Designing a minibinder for the Metallosphaera protein Mcup_0002

The starting design is a 69-residue minibinder that lays its opening loop along a strand of the target and rests its second and third helices on the surface alongside. The target is the UPF0215 protein Mcup_0002 from Metallosphaera. All structures and outcomes here are model-based predictions, untested by experiment.

Target sequence: MLISGVDDGFFPLSYKGGKGKSPLVVTLFEDLAFKDVNLGFITVDGSDAKEAFCKINWGVTTIFDGVTFAGFNYIIPDKNYIIFYGYRPNVAKVKLALDKHFHDDREEKIISILERLVRIESRWGPVYLYTDLDLTLARNLIDKYQVLSKYPEPIRYAHVIGKALGHWHARC

Starting design: MENLTLKFGDESLKVFSEFMKRKLGSDISSLSREEKLNALVKLAEENPELFMEFMDELMEKLKKKEKKQ

A model of the two together, with the target as the first chain:
């Protein structure tokens, strides 16, 4: 079975408000084997993350590390997805930040998803999911990939690469 | 700064294998693709400075190939 993970990476605070780019990392796993990785870059607080993801994904079931990437850039997936949070987001704080800084429809899309996260018990404590998959299937996928931590391996690997890649990019 | 999209392929992993041998004395050329990719993740996690040197070399080689220089 093929599955992907998506995460962003490091960026300096000075990039806020569209002033720089940050990594978007998409991993590919076949079962527990790390098979491939693709890299892109997205605008911090921009609206280009979905387009970047579409250029570099494999069209398989995908675990996203949240709905927002590189600040408040965002990806609303089309199908076969799990939006994953290892904690329950503070929706009120997110809404306040979005109200201050953004005047497009991203707030509606992001908040709608955050308000609809479903709490799922896992071996590593509760996790919070928004998914178009059957919840039993989604739970089994999360459980399979929680090998070393609460964070499934596809997004844990994406995080490791994104952090280093972001520091590399910021230095350039 | 230009939009960067990078799909790792056999050439990128060849650059990585040569880098690992030269910089760390680790000959990974006979490892599988999956083992090389895991070594890449381990490098990024454990030695970000060397990972960034690898990225510099990879980008330089990709630019030369693109421009045929």
């Amino acid at each position: 079975m093929l599955i992907s993970g998506v995460d962003d990476g490091f960026f300096p605070l000075s990039y806020k408000g569209g002033k720089g780019k940050s990594p978007l990392v998409v991993t590919l796993f076949e079962d527990l084997a790390f098979k491939d990785v693709n890299l892109g870059f997205i605008t911090v607080d921009g609206s280009d993350a979905k387009e970047a993801f579409c250029k570099i994904n494999w069209g398989v079931t995908t675990i996203f590390d949240g709905v927002t990437f590189a600040g408040f850039n965002y990806i609303i997936p089309d199908k076969n997805y799990i939006i994953f949070y290892g904690y329950r987001p503070n929706v009120a704080k997110v809404k306040l930040a979005l109200d201050k800084h953004f005047h497009d429809d991203r707030e509606e899309k992001i908040i709608s998803i955050l308000e609809r996260l479903v709490r799922i018990e896992s071996r590593w404590g509760p996790v919070y999911l928004y998914t178009d998959l059957d919840l039993t299937l989604a739970r089994n996928l999360i459980d399979k990939y929680q090998v070393l931590s609460k964070y499934p391996e596809p997004i844990r690997y994406a995080h490791v690469i994104g952090k280093a890649l972001g520091h590399w990019h910021a230095r350039c | 700064m230009e939009n960067l999209t990078l799909k790792f392929g056999d050439e990128s992993l060849k650059v990585f294998s040569e880098f690992m041998k030269r910089k760390l004395g680790s000959d990974i050329s006979s490892l599988s693709r999956e083992e090389k990719l895991n070594a890449l993740v381990k490098l990024a996690e454990e030695n970000p400075e060397l990972f960034m040197e690898f990225m510099d070399e990879l980008m330089e080689k990709l630019k030369k190939k693109e421009k045929k220089q």

In the binder's loop, L4 and L6 form backbone hydrogen bonds with target F41 and L39, while binder F8 leans on target V37. In the second helix, R33 and E34 form salt bridges with target D36 and K35, and binder L37 and V41 supply nonpolar contact. The third helix gathers M52, M55, D56 and M59 around target W168.

What happens if the binder takes M to S at position 1 and V to F at position 41? M1, at the tip of the loop, lies against target H169, and V41 meets target F34, Y157, V160 and I161. The predicted effect is positive, and this variant becomes the running best, carrying both edits forward. S1 hardly reaches target H169, while binder F41 covers the same patch as the valine. Binder E45 gains a salt bridge to target R156, though binder R33 and N38 lose hydrogen bonds. A ring plausibly suits this hydrophobic patch, but neither edit can be credited alone.

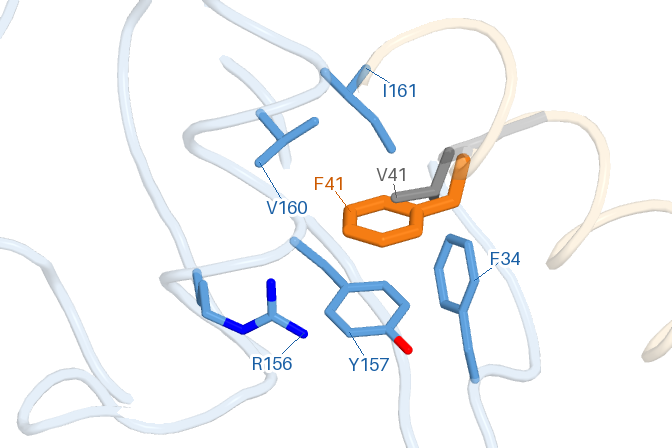
V to F at position 41, with the old side chain gray, the new one orange, and target F34, R156, Y157, V160 and I161 blue. Dashes in these pictures mark polar contacts in a single prediction; the description keeps to bonds found in a majority of the models.

What about N to E at position 38, where the second helix only brushes target F34 and Y157? The predicted effect is neutral, so the running best stands. The longer glutamate rests against target Y157 and hydrogen bonds to it. The cost of shielding a charge from water may offset that gain.

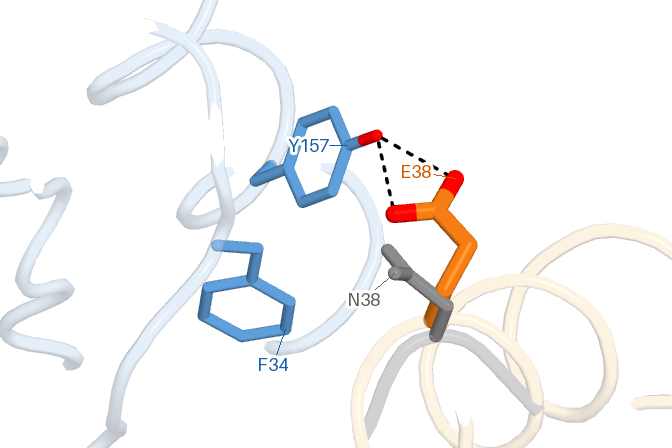
N to E at position 38, with target F34 and Y157.

How does the binder respond to E to D at position 2 with F to A at position 41? E2 grazes target K21, F41 and H169, while binder F41 covers the hydrophobic patch. The predicted effect is negligible, and neither edit is kept. D2 has no lasting contact, and A41 retains target Y157 and I161. The salt bridge from binder E45 goes, but binder R33, E34 and L37 gain contacts that may compensate. The large ring appears dispensable here.

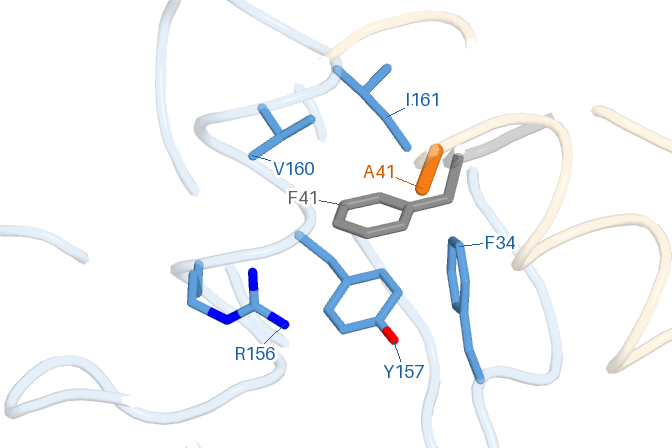
F to A at position 41, with target F34, R156, Y157, V160 and I161.

What follows from K to T at position 7 and L to F at position 37? In the loop, K7 lies on target N38, and in the second helix L37 meets target F34 and K35. The pair has a neutral predicted effect and is set aside. T7 keeps the same partner, F37 extends to target D36 and V37, and binder N3 gains a hydrogen bond to target D48. Touching more of the target need not improve a design.

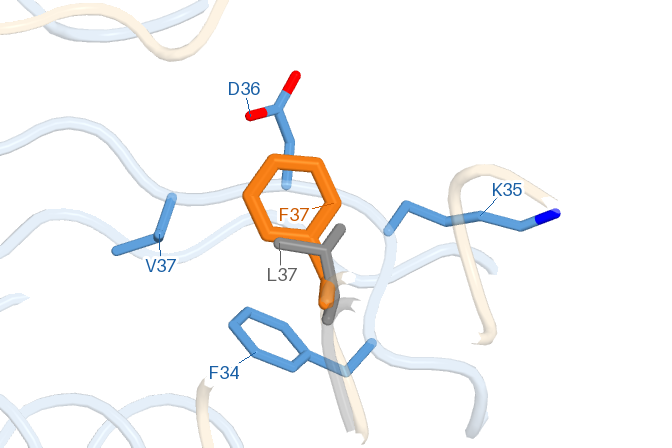
L to F at position 37, with target F34, K35, D36 and V37.

In the third helix, M55 sits against target L165 and W168, so what does M to F at position 55 do? The predicted effect is again neutral, and methionine stays. The ring keeps both partners and adds target L39, suggesting that either hydrophobic side chain fills this space adequately.

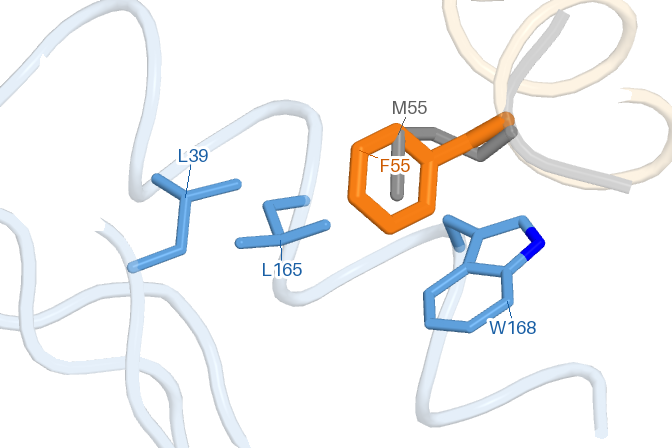
M to F at position 55, with target L39, L165 and W168.

What would you expect from F to T at position 8 with E to K at position 45? In the running best, F8 touches target V37 and L39 and pairs its backbone with the former, while E45 bridges to target R156 and rests on V160. The predicted effect is strongly negative, and the variant is dropped. The binder shifts, T8 loses steady contact, binder L4 leaves target F41, and K45 turns up beside target D36 and N38. Losing a nonpolar anchor and reversing a charge near an arginine could each contribute.

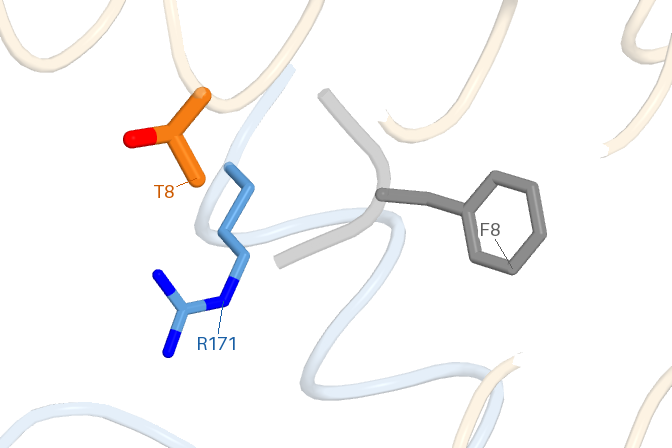
F to T at position 8, with the old binder laid onto the new pose and target R171 drawn.

Does E to F at position 2 matter, given that E2 skims target K21, F41 and H169? Its predicted effect is negligible, leaving the running best unchanged. Binder E34 settles against target K35, but the new ring only grazes target K21 and F41, probably finding nowhere to bury itself.

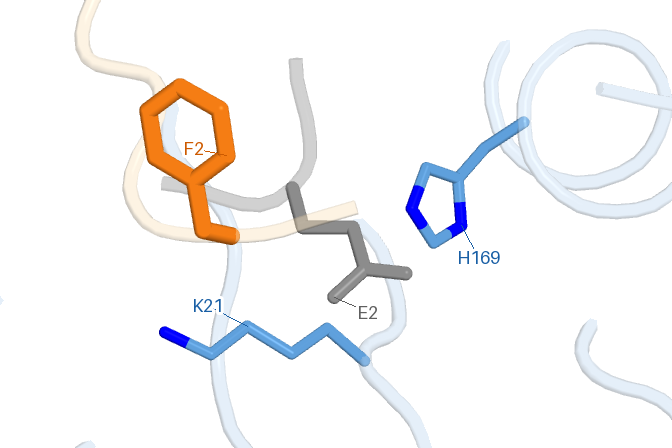
E to F at position 2, with target K21 and H169.

And E to P at position 2, replacing that same lightly touching glutamate? This too is neutral in predicted effect and is not kept. Proline makes no stable target contact, which fits a position on the fringe of the interface.

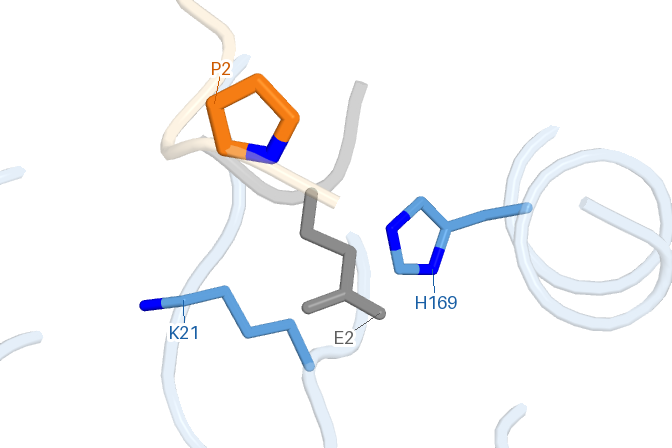
E to P at position 2, with target K21 and H169.

What comes of A to W at position 44, where the second helix just reaches target V160, I161 and A164? Here the predicted effect is large and negative, so alanine remains. Tryptophan lies against target V37 and I161, and binder E34 gains contact with target K35. These contacts do not explain the result, though the bulky ring may be hard to fit where the chains approach closely.

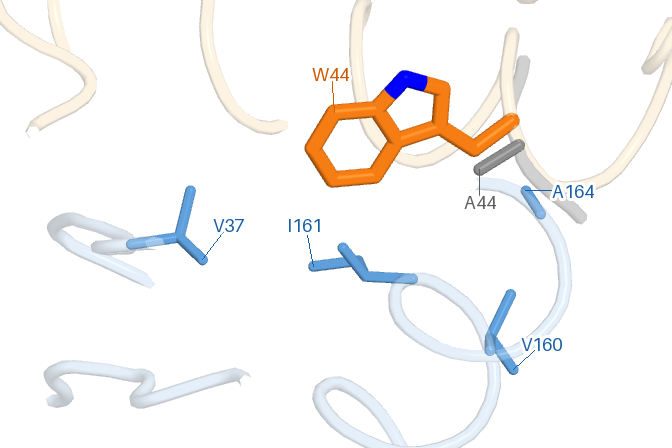
A to W at position 44, with target V37, V160, I161 and A164.

How do E to S at position 34 and M to F at position 52 fare together? E34 lightly touches target A33, F34 and K35, and M52 rests on target H167, W168 and R171. The predicted effect is neutral, and neither is adopted. S34 hydrogen bonds to the backbone of target F34, and F52 keeps the methionine's partners. Gains at binder R33, L37 and N38 may balance losses at binder F41, E45 and F51.

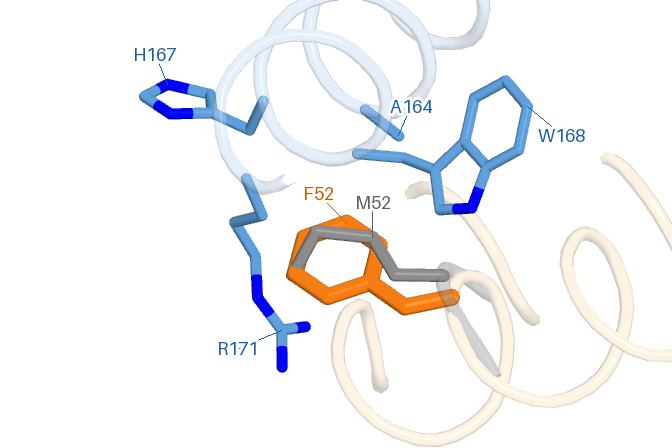
M to F at position 52, with target A164, H167, W168 and R171.

What if the loop takes L to V at position 6 and F to Y at position 8? L6 touches target L39 and pairs with its backbone, while F8 does the same with target V37 and also reaches L39. A negative predicted effect leaves the running best in place. Both new side chains keep their partners, but the backbone bonds from binder positions 4 and 8 disappear. The loop probably lies less neatly along the strand, and either edit could be responsible.

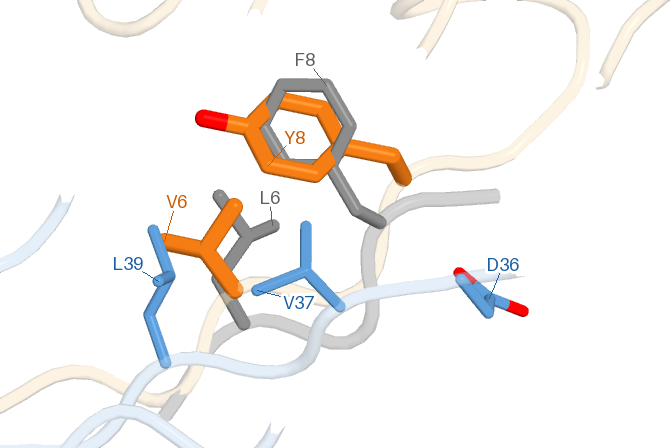
L to V at position 6 and F to Y at position 8, with target D36, V37 and L39.

Where do F to D at position 41 and E to Q at position 53 lead? Binder F41 covers target F34, Y157, V160 and I161, while E53 in the third helix only brushes target R171. The predicted effect is strongly negative, and both are discarded. The binder can no longer be placed reliably, so there are no new contacts to read. The likely cause is a charge pressed into a hydrophobic patch that accommodates valine, phenylalanine and alanine, although the aspartate is not tested alone.

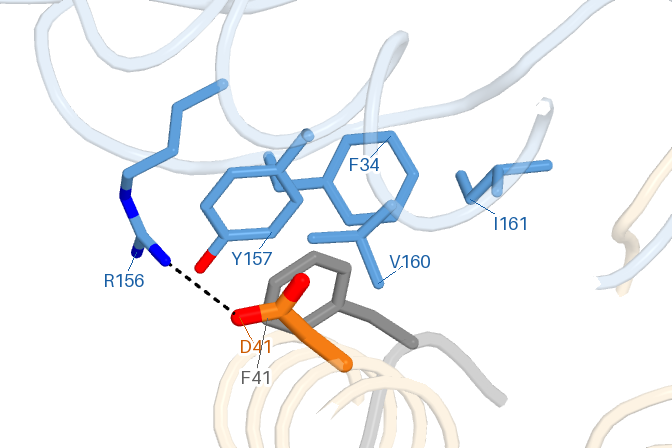
F to D at position 41, with target F34, R156, Y157, V160 and I161.

What does K to H at position 7 do, replacing the lysine that lies on target N38? The predicted effect is positive, and H7 is carried forward in the new running best. Histidine rests against target D36 and hydrogen bonds to it. Binder N38 gains a bond to the backbone of target F34, while binder N3 and F8 lose their hydrogen bonds. A compact polar ring seems to suit the aspartate, though adjustments nearby may also count.

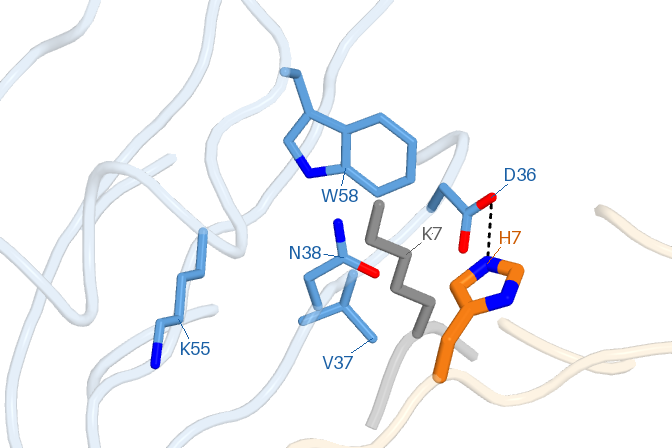
K to H at position 7, with target D36, V37, N38, K55 and W58.

With E2 now grazing only target K21, what is the result of E to D at position 2 by itself? There is essentially no predicted effect, and glutamate stays. The shorter aspartate holds no steady contact, but there was apparently little to lose.

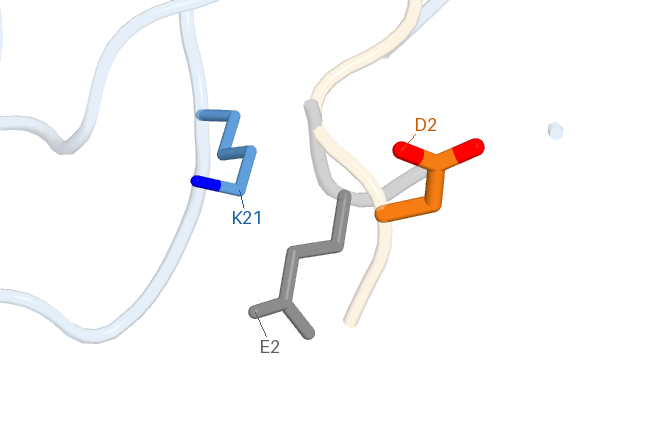
E to D at position 2, with target K21.

What about F to E at position 8 with M to F at position 52? F8 lies over target V37 and L39, and M52 meets target H167, W168 and R171. The variant is dropped, its predicted effect being strongly negative. F52 keeps those partners, but E8 disengages, binder H7 loses target D36, and binder L4 loses its backbone bond. Since F52 was tolerated in an earlier pair, suspicion falls on the glutamate, a poor match for nonpolar side chains.

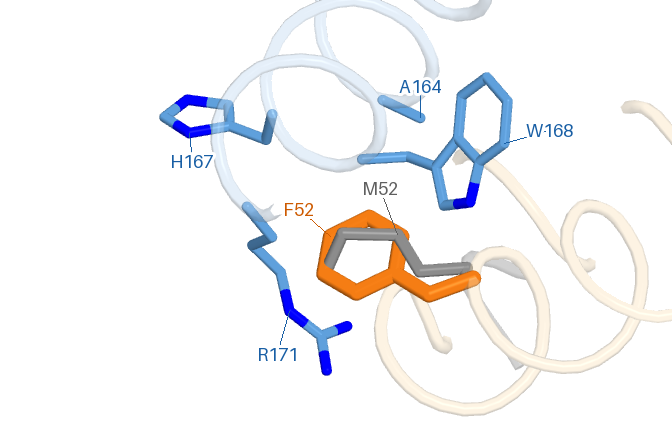
M to F at position 52, beside target A164, H167, W168 and R171.

How would you judge L to I at position 6 with E to R at position 45? L6 holds target L39 by backbone and side chain, and E45 bridges to target R156 while touching V160. The predicted effect is negative, so neither is kept. I6 preserves the leucine's contacts, but R45 puts a positive charge near target R156, and binder H7 moves from target D36 to N38. Repulsion is a reasonable explanation, yet isoleucine may share the blame, since it branches close to the backbone like the valine tried here before.

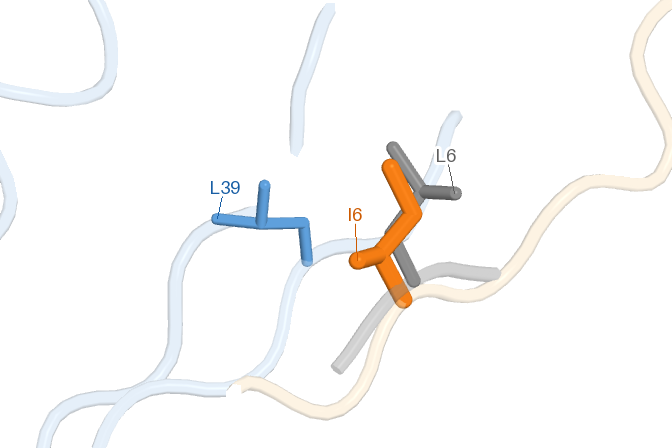
L to I at position 6, with target L39.

What happens with R to K at position 33, where the arginine forms a salt bridge with target D36? The predicted effect is neutral, and the running best keeps arginine. Lysine makes no persistent target contact, which suggests that this bridge contributes little.

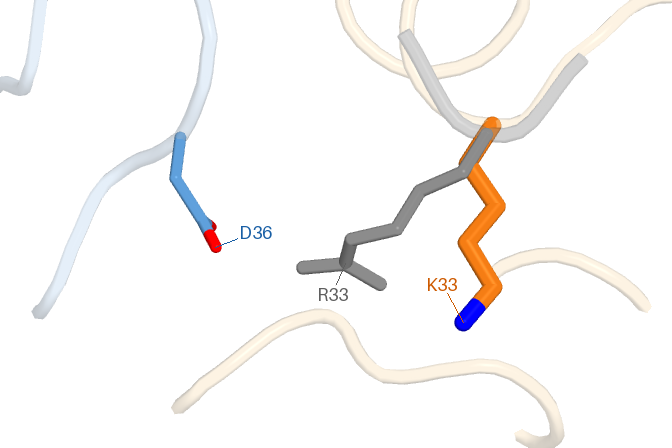
R to K at position 33, with target D36.

And what of F to Y at position 8 with E to Q at position 34? F8 rests on target V37 and L39, and E34 lies against target K35 in a salt bridge. The predicted effect is negligible, and neither is carried forward. Y8 keeps both partners, Q34 merely brushes target A33 and F34, and binder N38 loses its hold on target F34. Tyrosine thus seems acceptable, hinting that V6 was the trouble in the earlier pair, though the running best has changed since.

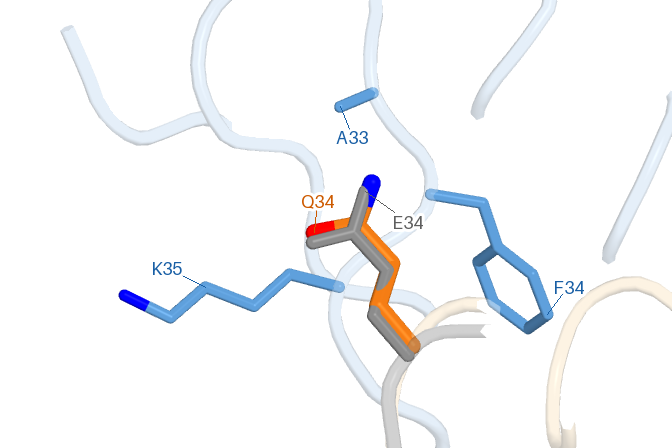
E to Q at position 34, with target A33, F34 and K35.

The best design overall combines M to S at position 1, K to H at position 7 and V to F at position 41. Their joint predicted effect relative to the start is positive, and the interface is modelled with confidence.

Final design: SENLTLHFGDESLKVFSEFMKRKLGSDISSLSREEKLNALFKLAEENPELFMEFMDELMEKLKKKEKKQ

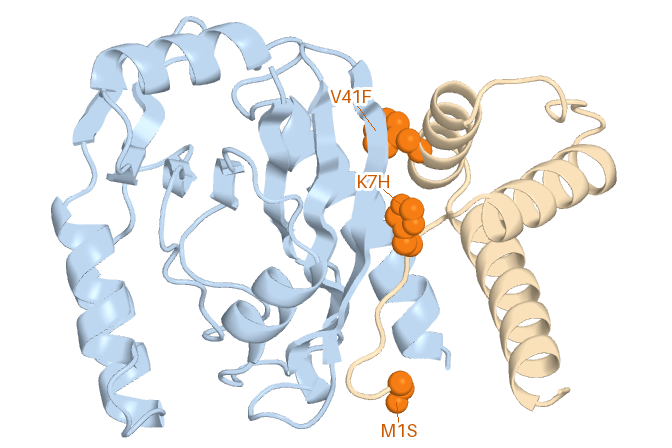
The whole final complex, with the target pale blue, the binder pale orange and the side chains that differ from the start as orange spheres.

What, then, does this target want from a binder? The predictions favor a loop that follows the target's strand, with backbone bonds from binder L4 and L6, histidine at position 7 facing target D36, and an aromatic ring at position 8 over target V37 and L39. Variants with threonine or glutamate at position 8, or valine or isoleucine at position 6, fare worse, although each carries a second edit.

On the second helix, they favor a nonpolar residue at position 41, alanine over tryptophan at 44, and glutamate at 45 opposite target R156. Bulk at 44 is best avoided, as are, on the evidence of paired edits, aspartate at 41 and a positive charge at 45. The third helix covers target W168 and its neighbors with hydrophobic side chains, and methionine or phenylalanine serves at binder positions 52 and 55. Binder positions 2, 33, 34, 37 and 38 tolerate the edits tried, with no predicted gain even where contacts are added.